# A helical minibinder against a CENP-V/GFA domain protein

An arginine that offers both its charged side chain and its backbone to a partner is the most distinctive residue of this site, which lies on a CENP-V/GFA domain-containing protein from Pseudomonadota. All structures and binding effects described here are computed, and none has been measured.

The target sequence, possibly one domain of the full protein: MEGRCTCGEIRYRLTAAPLFVHCCHCTWCQRETGSAFALNALIETAHVEILSGRPETVATPSASGKGQNIARCPACRVALFSHYAGAGHRMAFVRVGTLDDPAACPPDIHIFTTTKQPWVTLDGRVPVMPDYYRRSEHWPAESLTRFQALRAAPA

The starting minibinder, of 69 residues: NEAERLFKVSIKYIELIIKIEEELIELKETYIKNPTKENEKKVQDKTFELEDVVEEFGPFLGYRRQILA

Co-folded model of the target and the binder:
């Protein structure tokens, strides 16, 4: 599945299925996107292949206080994916809205819903968490195996 | 209220970490006494379980800081 920035200078490809898709309703995500939530596909960085252009990494404050690195188009400034300090460079948080077919990545979970905008209605088809969650309780076995392999690999 | 709820969730994380650490100590002692591949795997699996909980606690602490700010 392929994606791009608005101006098309940056094109990328996901070379594997996402591990899990987060819909995050915290107020930091709302501010960061200028929207009601952020929809991120979690995937190993090695599976995010840049096809054309060169994203610019922008160090940005994060809710944790540890920061995040946002990969943006240097021309149109659209955010394509992020890395958080806690997860390191090995895990990418890909903005689902920059995929050519974002409908292919519906949320697997809603998180931090304590601050969900009241006019957003959730249909209850996936778990709704007031805070964060346990990956072992929600991720498919295949995704857990991929994540464990990622952490076991040498840096 | 919300502050009390967040405090209770924090306590649950801490209690879980302590439980896993105690289990890991026992598994390491068993492996030292009987260093089989099976016992080595049990130590590795418990270690990853501990890392999972610690990593999951991070985003929650960031969210808690945001709410209490």
């Amino acid at each position: 599945m392929e994606g791009r920035c608005t101006c098309g200078e940056i094109r990328y490809r996901l070379t594997a299925a996402p591990l899990f898709v987060h819909c995050c309703h915290c107020t930091w995500c709302q501010r960061e996107t200028g929207s009601a939530f952020a929809l991120n596909a979690l995937i190993e960085t090695a599976h995010v292949e840049i096809l054309s252009g060169r994203p610019e990494t922008v160090a940005t404050p994060s809710a944790s206080g540890k920061g995040q690195n946002i990969a943006r188009c240097p021309a149109c400034r659209v955010a394509l994916f992020s890395h958080y300090a806690g997860a390191g460079h090995r895990m990418a948080f890909v903005r689902v809205g920059t995929l050519d077919d974002p409908a292919a990545c519906p949320p697997d979970i809603h998180i931090f819903t304590t601050t969900k905008q009241p006019w957003v209605t959730l249909d209850g088809r996936v778990p709704v968490m007031p805070d964060y969650y346990r990956r072992s309780e929600h991720w498919p076995a295949e995704s857990l195996t991929r994540f464990q392999a990622l952490r076991a690999a040498p840096a | 209220n919300e502050a009390e709820r967040l405090f209770k969730v924090s306590i649950k994380y801490i209690e879980l970490i302590i439980k896993i650490e105690e289990e890991l100590i026992e598994l390491k002692e068993t492996y030292i006494k009987n260093p089989t591949k099976e016992n080595e795997k049990k130590v590795q699996d418990k270690t990853f379980e501990l890392e999972d909980v610690v990593e999951e606690f991070g985003p929650f602490l960031g969210y808690r800081r945001q709410i209490l700010a």

That arginine is the target's Arg135, which forms a basic patch with Arg134 and Arg151. The binder's second helix meets the patch with Glu51, Asp52, Glu55 and Glu56, then runs past the target's Tyr132 toward its Phe112, Cys26, Thr27 and Trp28. From the first helix, binder Arg5 reaches the target's Thr114 and Asp131. Each mutant is made from, and compared with, the current lead, which is initially the starting design.

## The basic patch and its flanks

The first mutant has tryptophan in place of Leu16 and methionine in place of Tyr63, and its predicted affinity is far lower. In the lead, Leu16 on the first helix grazes target Arg134, while Tyr63 on the second rests against target Cys26 and Phe112. The mutant cannot be placed reliably. Added bulk or the lost aromatic ring could be responsible.

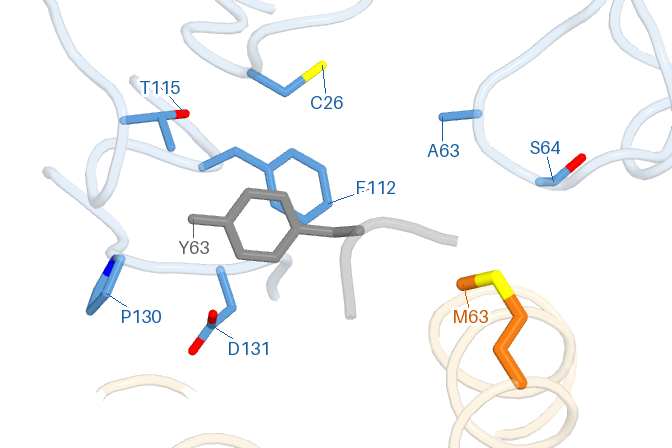
Methionine in place of Tyr63, overlaid on the earlier pose, with the old side chain gray, the new one orange and target residues, including Cys26 and Phe112, blue. Only one of the repeated predictions is pictured each time, with dashes for its possible hydrogen bonds; the text follows the consensus of the predictions, so the two can differ.

Isoleucine in place of Glu56 is predicted to diminish binding greatly. The glutamate lies against target Tyr132 and Arg134, forms a salt bridge with the latter and hydrogen-bonds to the backbone of target Arg135. A hydrocarbon side chain can supply neither polar interaction, which probably explains why no dependable pose emerges.

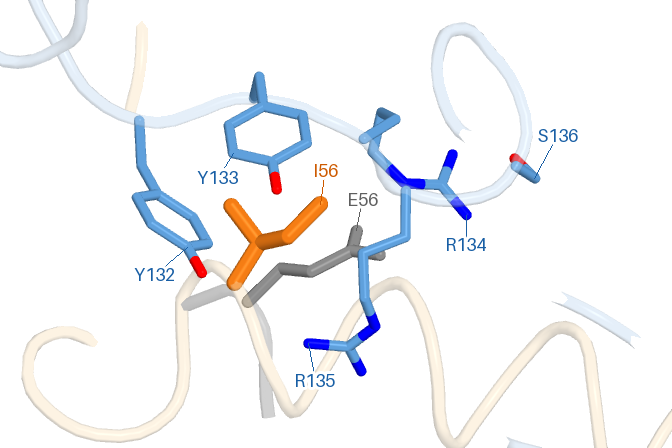
Isoleucine in place of Glu56, overlaid on the earlier pose beside target Tyr132, Arg134 and Arg135.

With threonine in place of Asp45, computed binding goes down sharply. This second-helix aspartate only brushes target Gln148, so its contacts do not explain the result or the mutant's uncertain placement. Lost negative charge, or threonine's modest suitability for helices, may contribute.

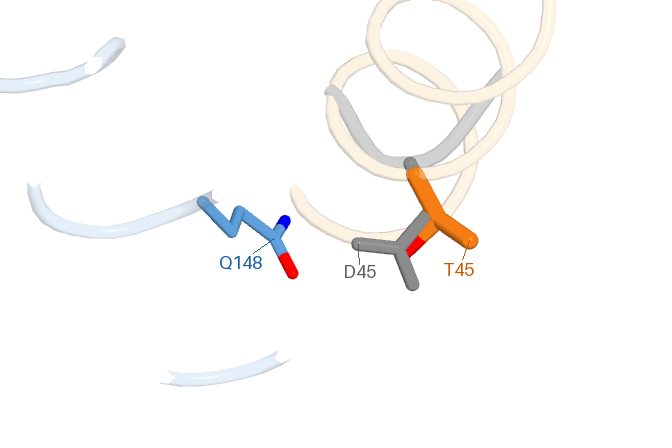
Threonine in place of Asp45, overlaid on the earlier pose near target Gln148.

Asparagine in place of Asp52, together with aspartate in place of Glu55, comes out behind in the prediction. Both original residues form salt bridges with target Arg135 and Arg151. Removing one charge and shortening the reach of the other may weaken that network, although the modelled complex is too uncertain to show it.

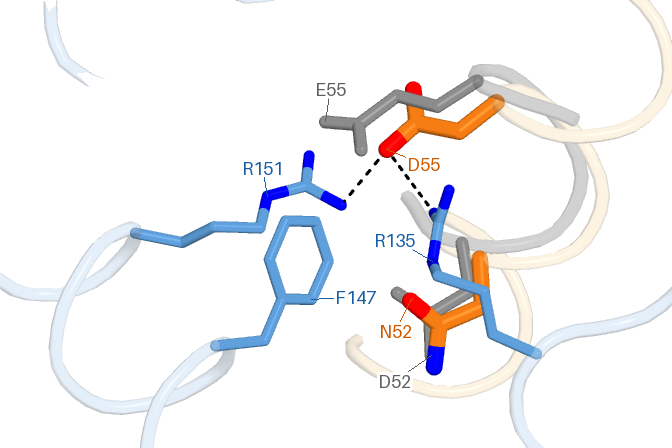
Asparagine in place of Asp52 and aspartate in place of Glu55, with target Arg135, Phe147 and Arg151.

## The aromatic surface around target Tyr132

Threonine in place of Tyr13 and alanine in place of Tyr63 are jointly predicted to be strongly deleterious. Tyr13, on the first helix, lightly touches target Tyr132 and Tyr133, and alanine is probably too small to replace Tyr63 against target Cys26 and Phe112. No reliable pose results, and the costs of the two lost rings cannot be separated.

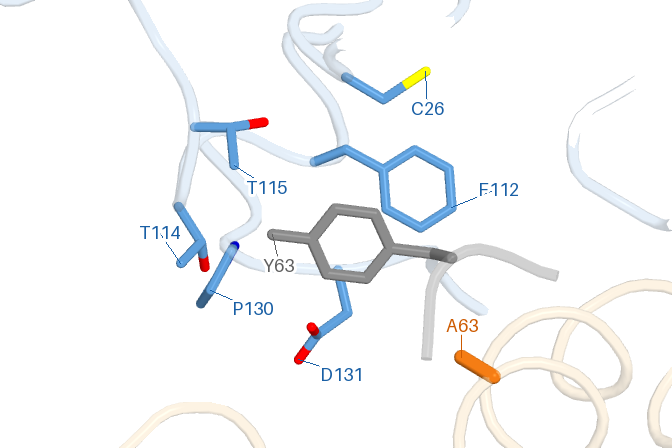
Alanine in place of Tyr63, overlaid on the earlier pose near target Cys26 and Phe112.

Alanine in place of Pro59 is predicted to boost binding greatly. Both residues sit against target Tyr132, but elsewhere binder Leu16 now packs against target Arg134, and binder Arg65 hydrogen-bonds to the backbone of target Ser64. Proline interrupts a helix's backbone hydrogen bonding, so alanine plausibly lets the second helix seat more evenly. This mutant becomes the current lead.

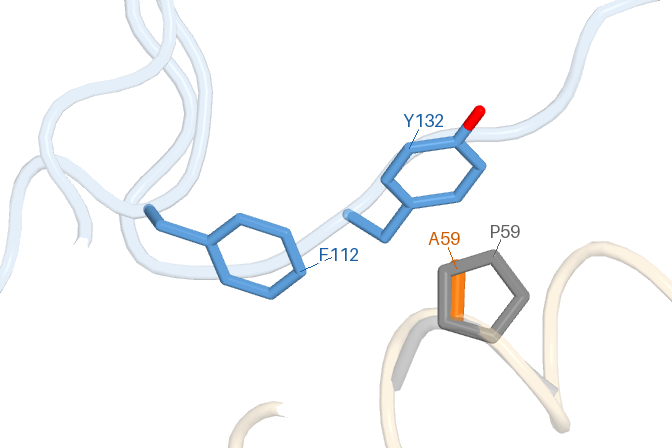
Alanine in place of Pro59, with target Phe112 and Tyr132.

## Along the binder's second helix

Predicted affinity is much lower with tryptophan in place of Asp52 and arginine in place of Val53. The first change removes the acid that pairs with target Arg135 and Arg151, and the second puts a positive charge where valine skims target Arg134. Crowding and repulsion are both plausible, but the mutant has no trustworthy pose to confirm either.

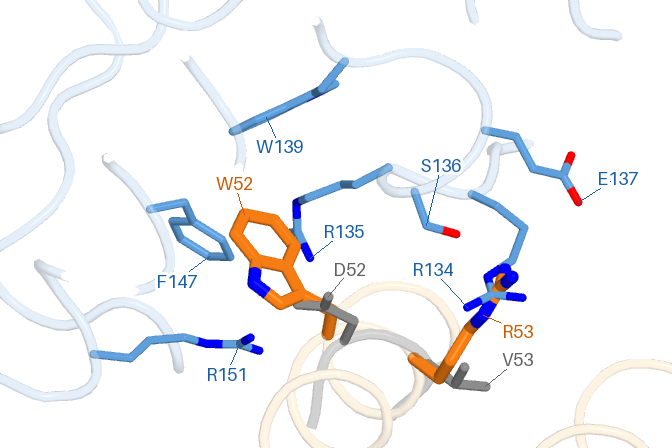
Tryptophan in place of Asp52 and arginine in place of Val53, overlaid on the earlier pose near target Arg134, Arg135 and Arg151.

A mutant with valine in place of Phe48 and serine in place of Asp52 comes out behind in the prediction. Valine retains packing with target Arg151 and meets Gln148, but loses the hydrogen bond from its own backbone to Arg151. Serine hydrogen-bonds to target Arg135 and touches Phe147, giving up the salt bridges. New contacts by binder Glu56 and Tyr63 apparently do not compensate.

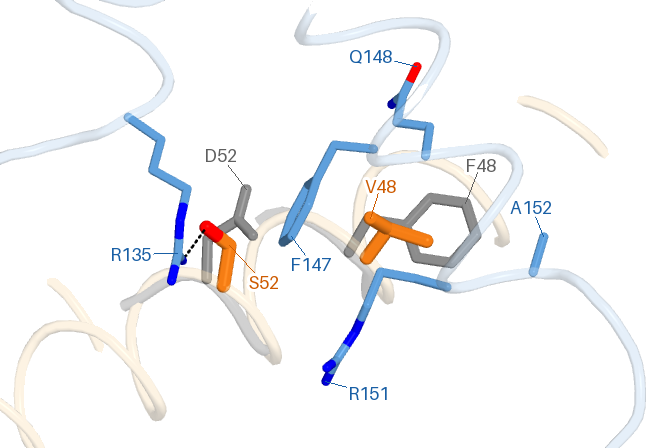
Valine in place of Phe48 and serine in place of Asp52, with target Arg135, Phe147, Gln148 and Arg151.

Aspartate in place of Glu55, combined with glutamate in place of Gln66, sends computed binding down steeply. Asp55 keeps the salt bridges to target Arg135 and Arg151. Glu66 still contacts target Thr27, but loses the packing against Trp28 and the hydrogen bonds to the backbone of both, while binder Leu16 loosens from target Arg134. Glutamate lacks glutamine's amide donor, making position 66 the likelier cause, though it is not tested alone.

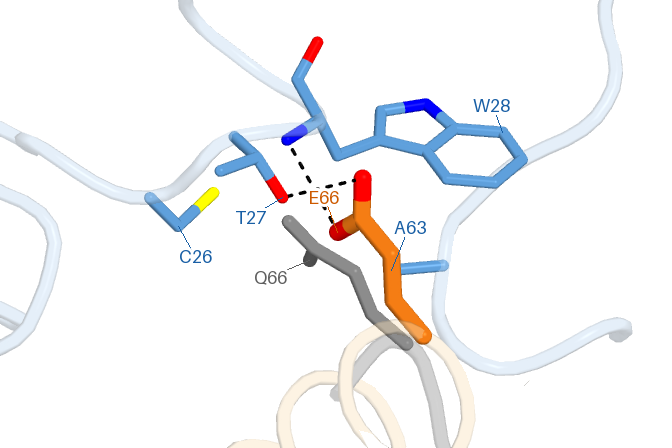
Glutamate in place of Gln66, with target Cys26, Thr27 and Trp28.

Tyrosine in place of Phe48 and leucine in place of Tyr63 give a far lower predicted affinity. In the lead, Phe48 lies against target Arg151, and Tyr63 against target Cys26, Phe112 and Thr115. Leucine may cover that surface poorly, but the mutant's placement is unresolved and the new hydroxyl at 48 could also matter.

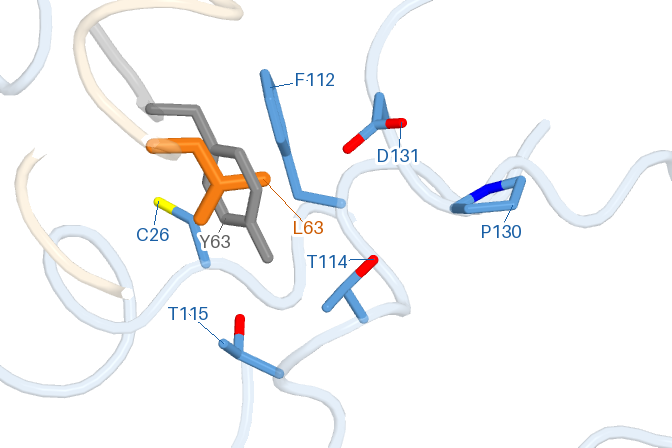
Leucine in place of Tyr63, with target Cys26, Phe112 and Thr115.

## The acids facing target Arg135 and Arg151

Glutamate in place of Asp52 is predicted to be deleterious. The longer side chain leaves its salt bridges with target Arg135 and Arg151, instead lying against Arg134 and Ser136 and hydrogen-bonding to Ser136 and the Arg135 backbone. Binder Glu56 loses its own bond to that backbone, and Leu16 its packing. The extra length seems to misdirect the charge and disturb a neighbour.

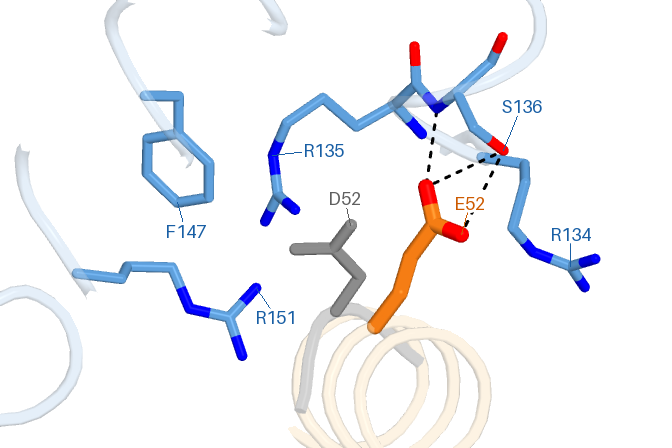
Glutamate in place of Asp52, with target Arg134, Arg135, Ser136 and Arg151.

Asparagine in place of Asp52 is predicted to be neutral. Hydrogen bonds to target Arg135 and Arg151 replace the salt bridges, and binder Val53 settles against target Arg134. In this lead, size and polarity at position 52 appear to matter more than charge. The change is not carried forward.

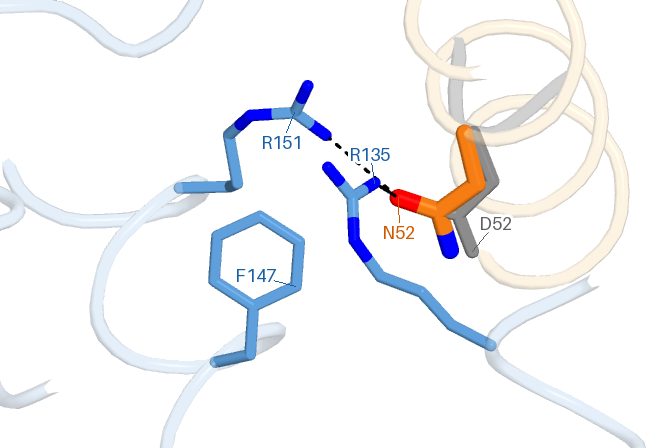
Asparagine in place of Asp52, with target Arg135, Phe147 and Arg151.

With leucine in place of Glu55, computed binding stays about the same. The salt bridges give way to glancing contacts with target Gly86, Arg135, Phe147 and Arg151, and binder Arg65 shifts its hydrogen bond from the backbone of target Ser64 to that of target Ala63. Neighbouring acids may be enough to satisfy the arginines. The current lead keeps Glu55.

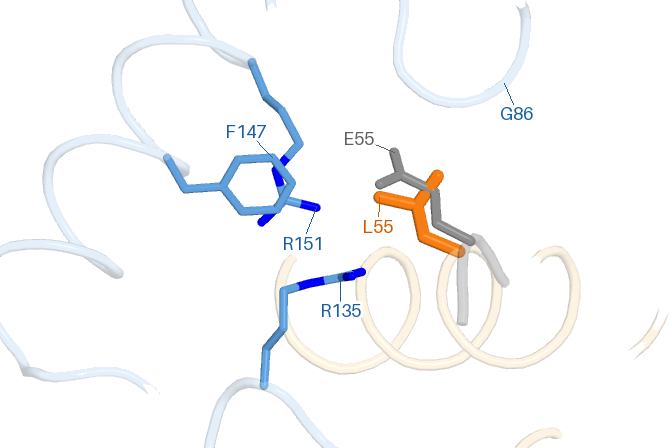
Leucine in place of Glu55, with target Gly86, Arg135, Phe147 and Arg151.

## The target's loops and the adjoining arginines

Valine in place of Tyr13 is predicted to diminish binding severely. The tyrosine's marginal contact with target Tyr132 and Tyr133 hardly explains this, or the lack of a credible pose. Its ring may instead support the binder's own helices, a role that a small, branched residue would fill poorly.

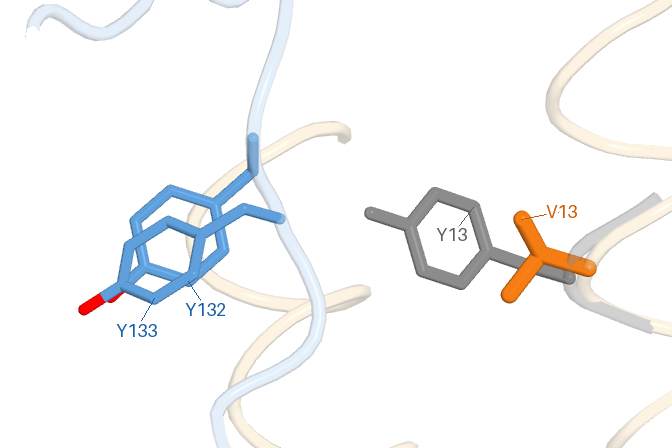
Valine in place of Tyr13, overlaid on the earlier pose near target Tyr132 and Tyr133.

Leucine in place of Glu56, paired with glutamine in place of Tyr63, comes out far behind in the prediction. Leucine cannot reproduce the polar bonds to target Arg134 and Arg135, and glutamine offers no ring to target Cys26, Phe112 and Thr115. The complex is poorly defined, and either loss might suffice.

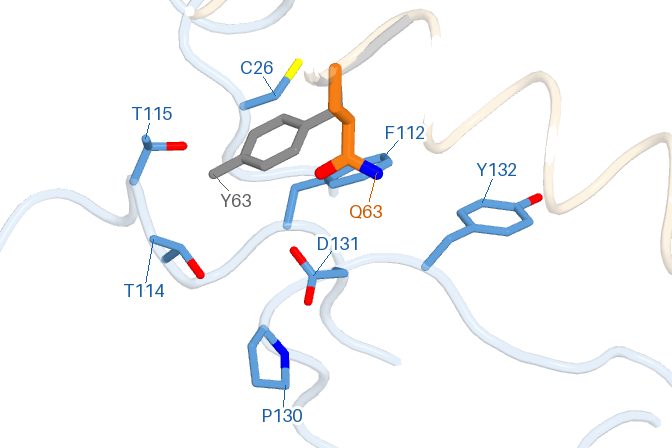
Glutamine in place of Tyr63, overlaid on the earlier pose near target Cys26, Phe112 and Thr115.

For glutamate in place of Asp52 with leucine in place of Gly62, predicted affinity is much lower. Glu52 alone already forfeits the salt bridges to target Arg135 and Arg151, but at a smaller cost. Gly62 just reaches target Ala63 and Ser64, so leucine may add crowding at that loop, although no reliable pose shows this.

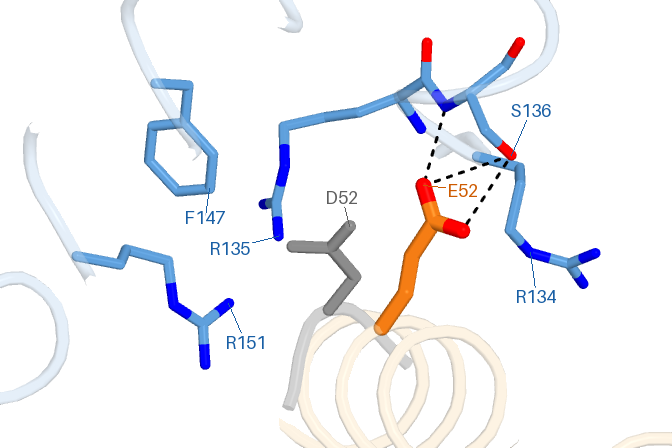
Glutamate in place of Asp52, with target Arg134, Arg135 and Arg151.

Computed binding goes down with histidine in place of Tyr63. The smaller ring keeps contact with target Phe112 but loses Cys26 and Thr115. Binder Ile67 gains packing against target Thr114, while binder Arg65 loses its bond to target Ser64. Histidine thus seems only a partial substitute for tyrosine's broad face.

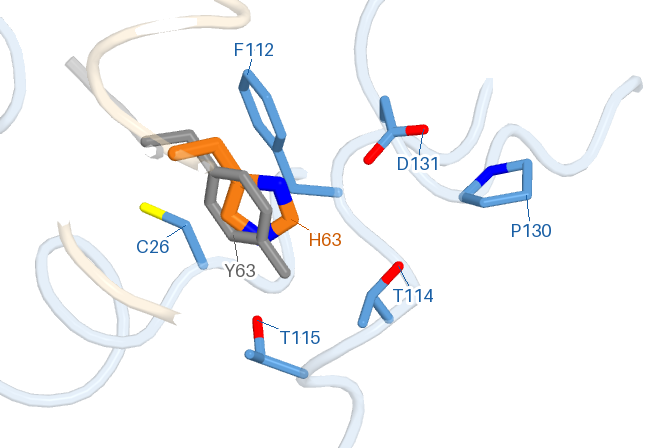
Histidine in place of Tyr63, with target Cys26, Phe112, Thr114 and Thr115.

Glutamate in place of Asp52 and histidine in place of Tyr63 are together predicted to be highly deleterious. Glu52 again turns toward the backbone of target Arg135 and Ser136, and His63 packs only against target Phe112. Binder Arg5 and Glu56 lose their hydrogen bonds to target Thr114 and Arg135, respectively. The two individual penalties appear to accumulate.

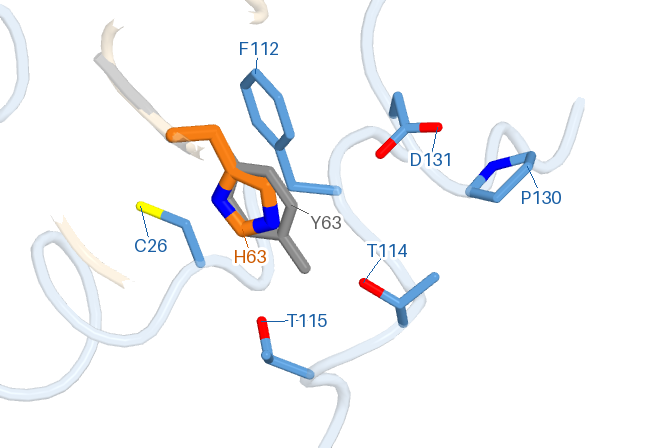
Histidine in place of Tyr63, shown among target Cys26, Phe112, Thr114 and Asp131.

Asparagine in place of Asp52, together with aspartate in place of Glu55, comes out ahead in the prediction and becomes the current lead. Asn52 trades its salt bridges for a hydrogen bond to target Arg135, while Asp55 packs against that arginine and keeps the bridges to it and Arg151. Binder Asp45 gains a hydrogen bond to target Gln148, and binder Phe48 and Val53 gain packing against target Phe147 and Arg134, respectively.

Since Asn52 alone is neutral in the prediction, the shorter acid probably supplies the gain in this pairing, perhaps by drawing the helix closer. The same pair lowers predicted affinity when Pro59 is present, so its benefit appears to depend on Ala59.

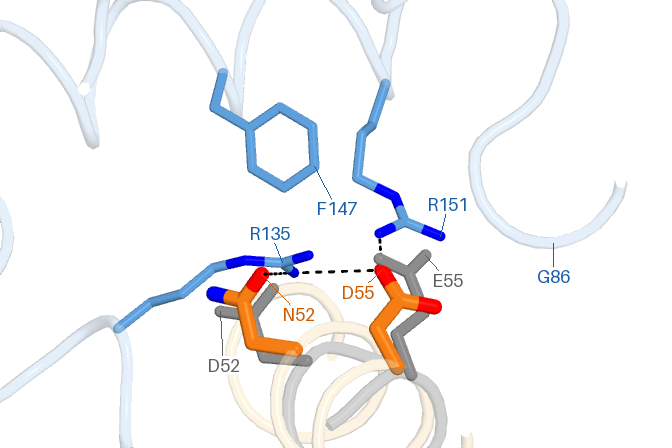
Asparagine in place of Asp52 and aspartate in place of Glu55, with target Gly86, Arg135, Phe147 and Arg151.

## The interface as a whole

The best design overall carries Asn52, Asp55 and Ala59, and its predicted affinity is far higher than that of the starting design.

Its sequence: NEAERLFKVSIKYIELIIKIEEELIELKETYIKNPTKENEKKVQDKTFELENVVDEFGAFLGYRRQILA

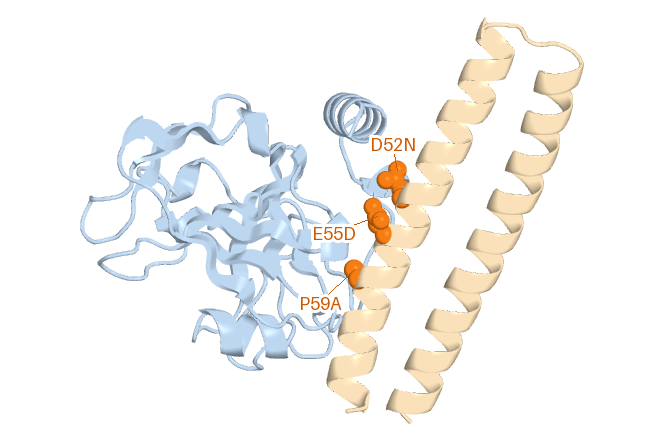
The final complex, with the target pale blue, the binder pale orange and side chains that differ from the start as orange spheres.

The predictions favor a second helix with alanine rather than proline at position 59, facing target Tyr132. At the basic patch they favor glutamate at 56, able to engage both target Arg134 and the Arg135 backbone. Once Ala59 is present, they prefer short polar residues opposite target Arg135 and Arg151, with asparagine at 52 and aspartate at 55 the best pairing tried. Either charge can be removed singly from the Ala59 mutant at little predicted cost, whereas lengthening residue 52 to glutamate is unfavorable.

Further along the binder, the predictions favor tyrosine at 63 against target Cys26, Phe112 and Thr115 and, on the weaker evidence of paired changes, glutamine at 66 and glycine at 62. Binder Tyr13 and Asp45 are worth retaining despite their sparse contacts. The predictions argue against hydrophobic residues at 56, smaller or non-aromatic residues at 63 and, more tentatively, added bulk or positive charge beside the target's arginines.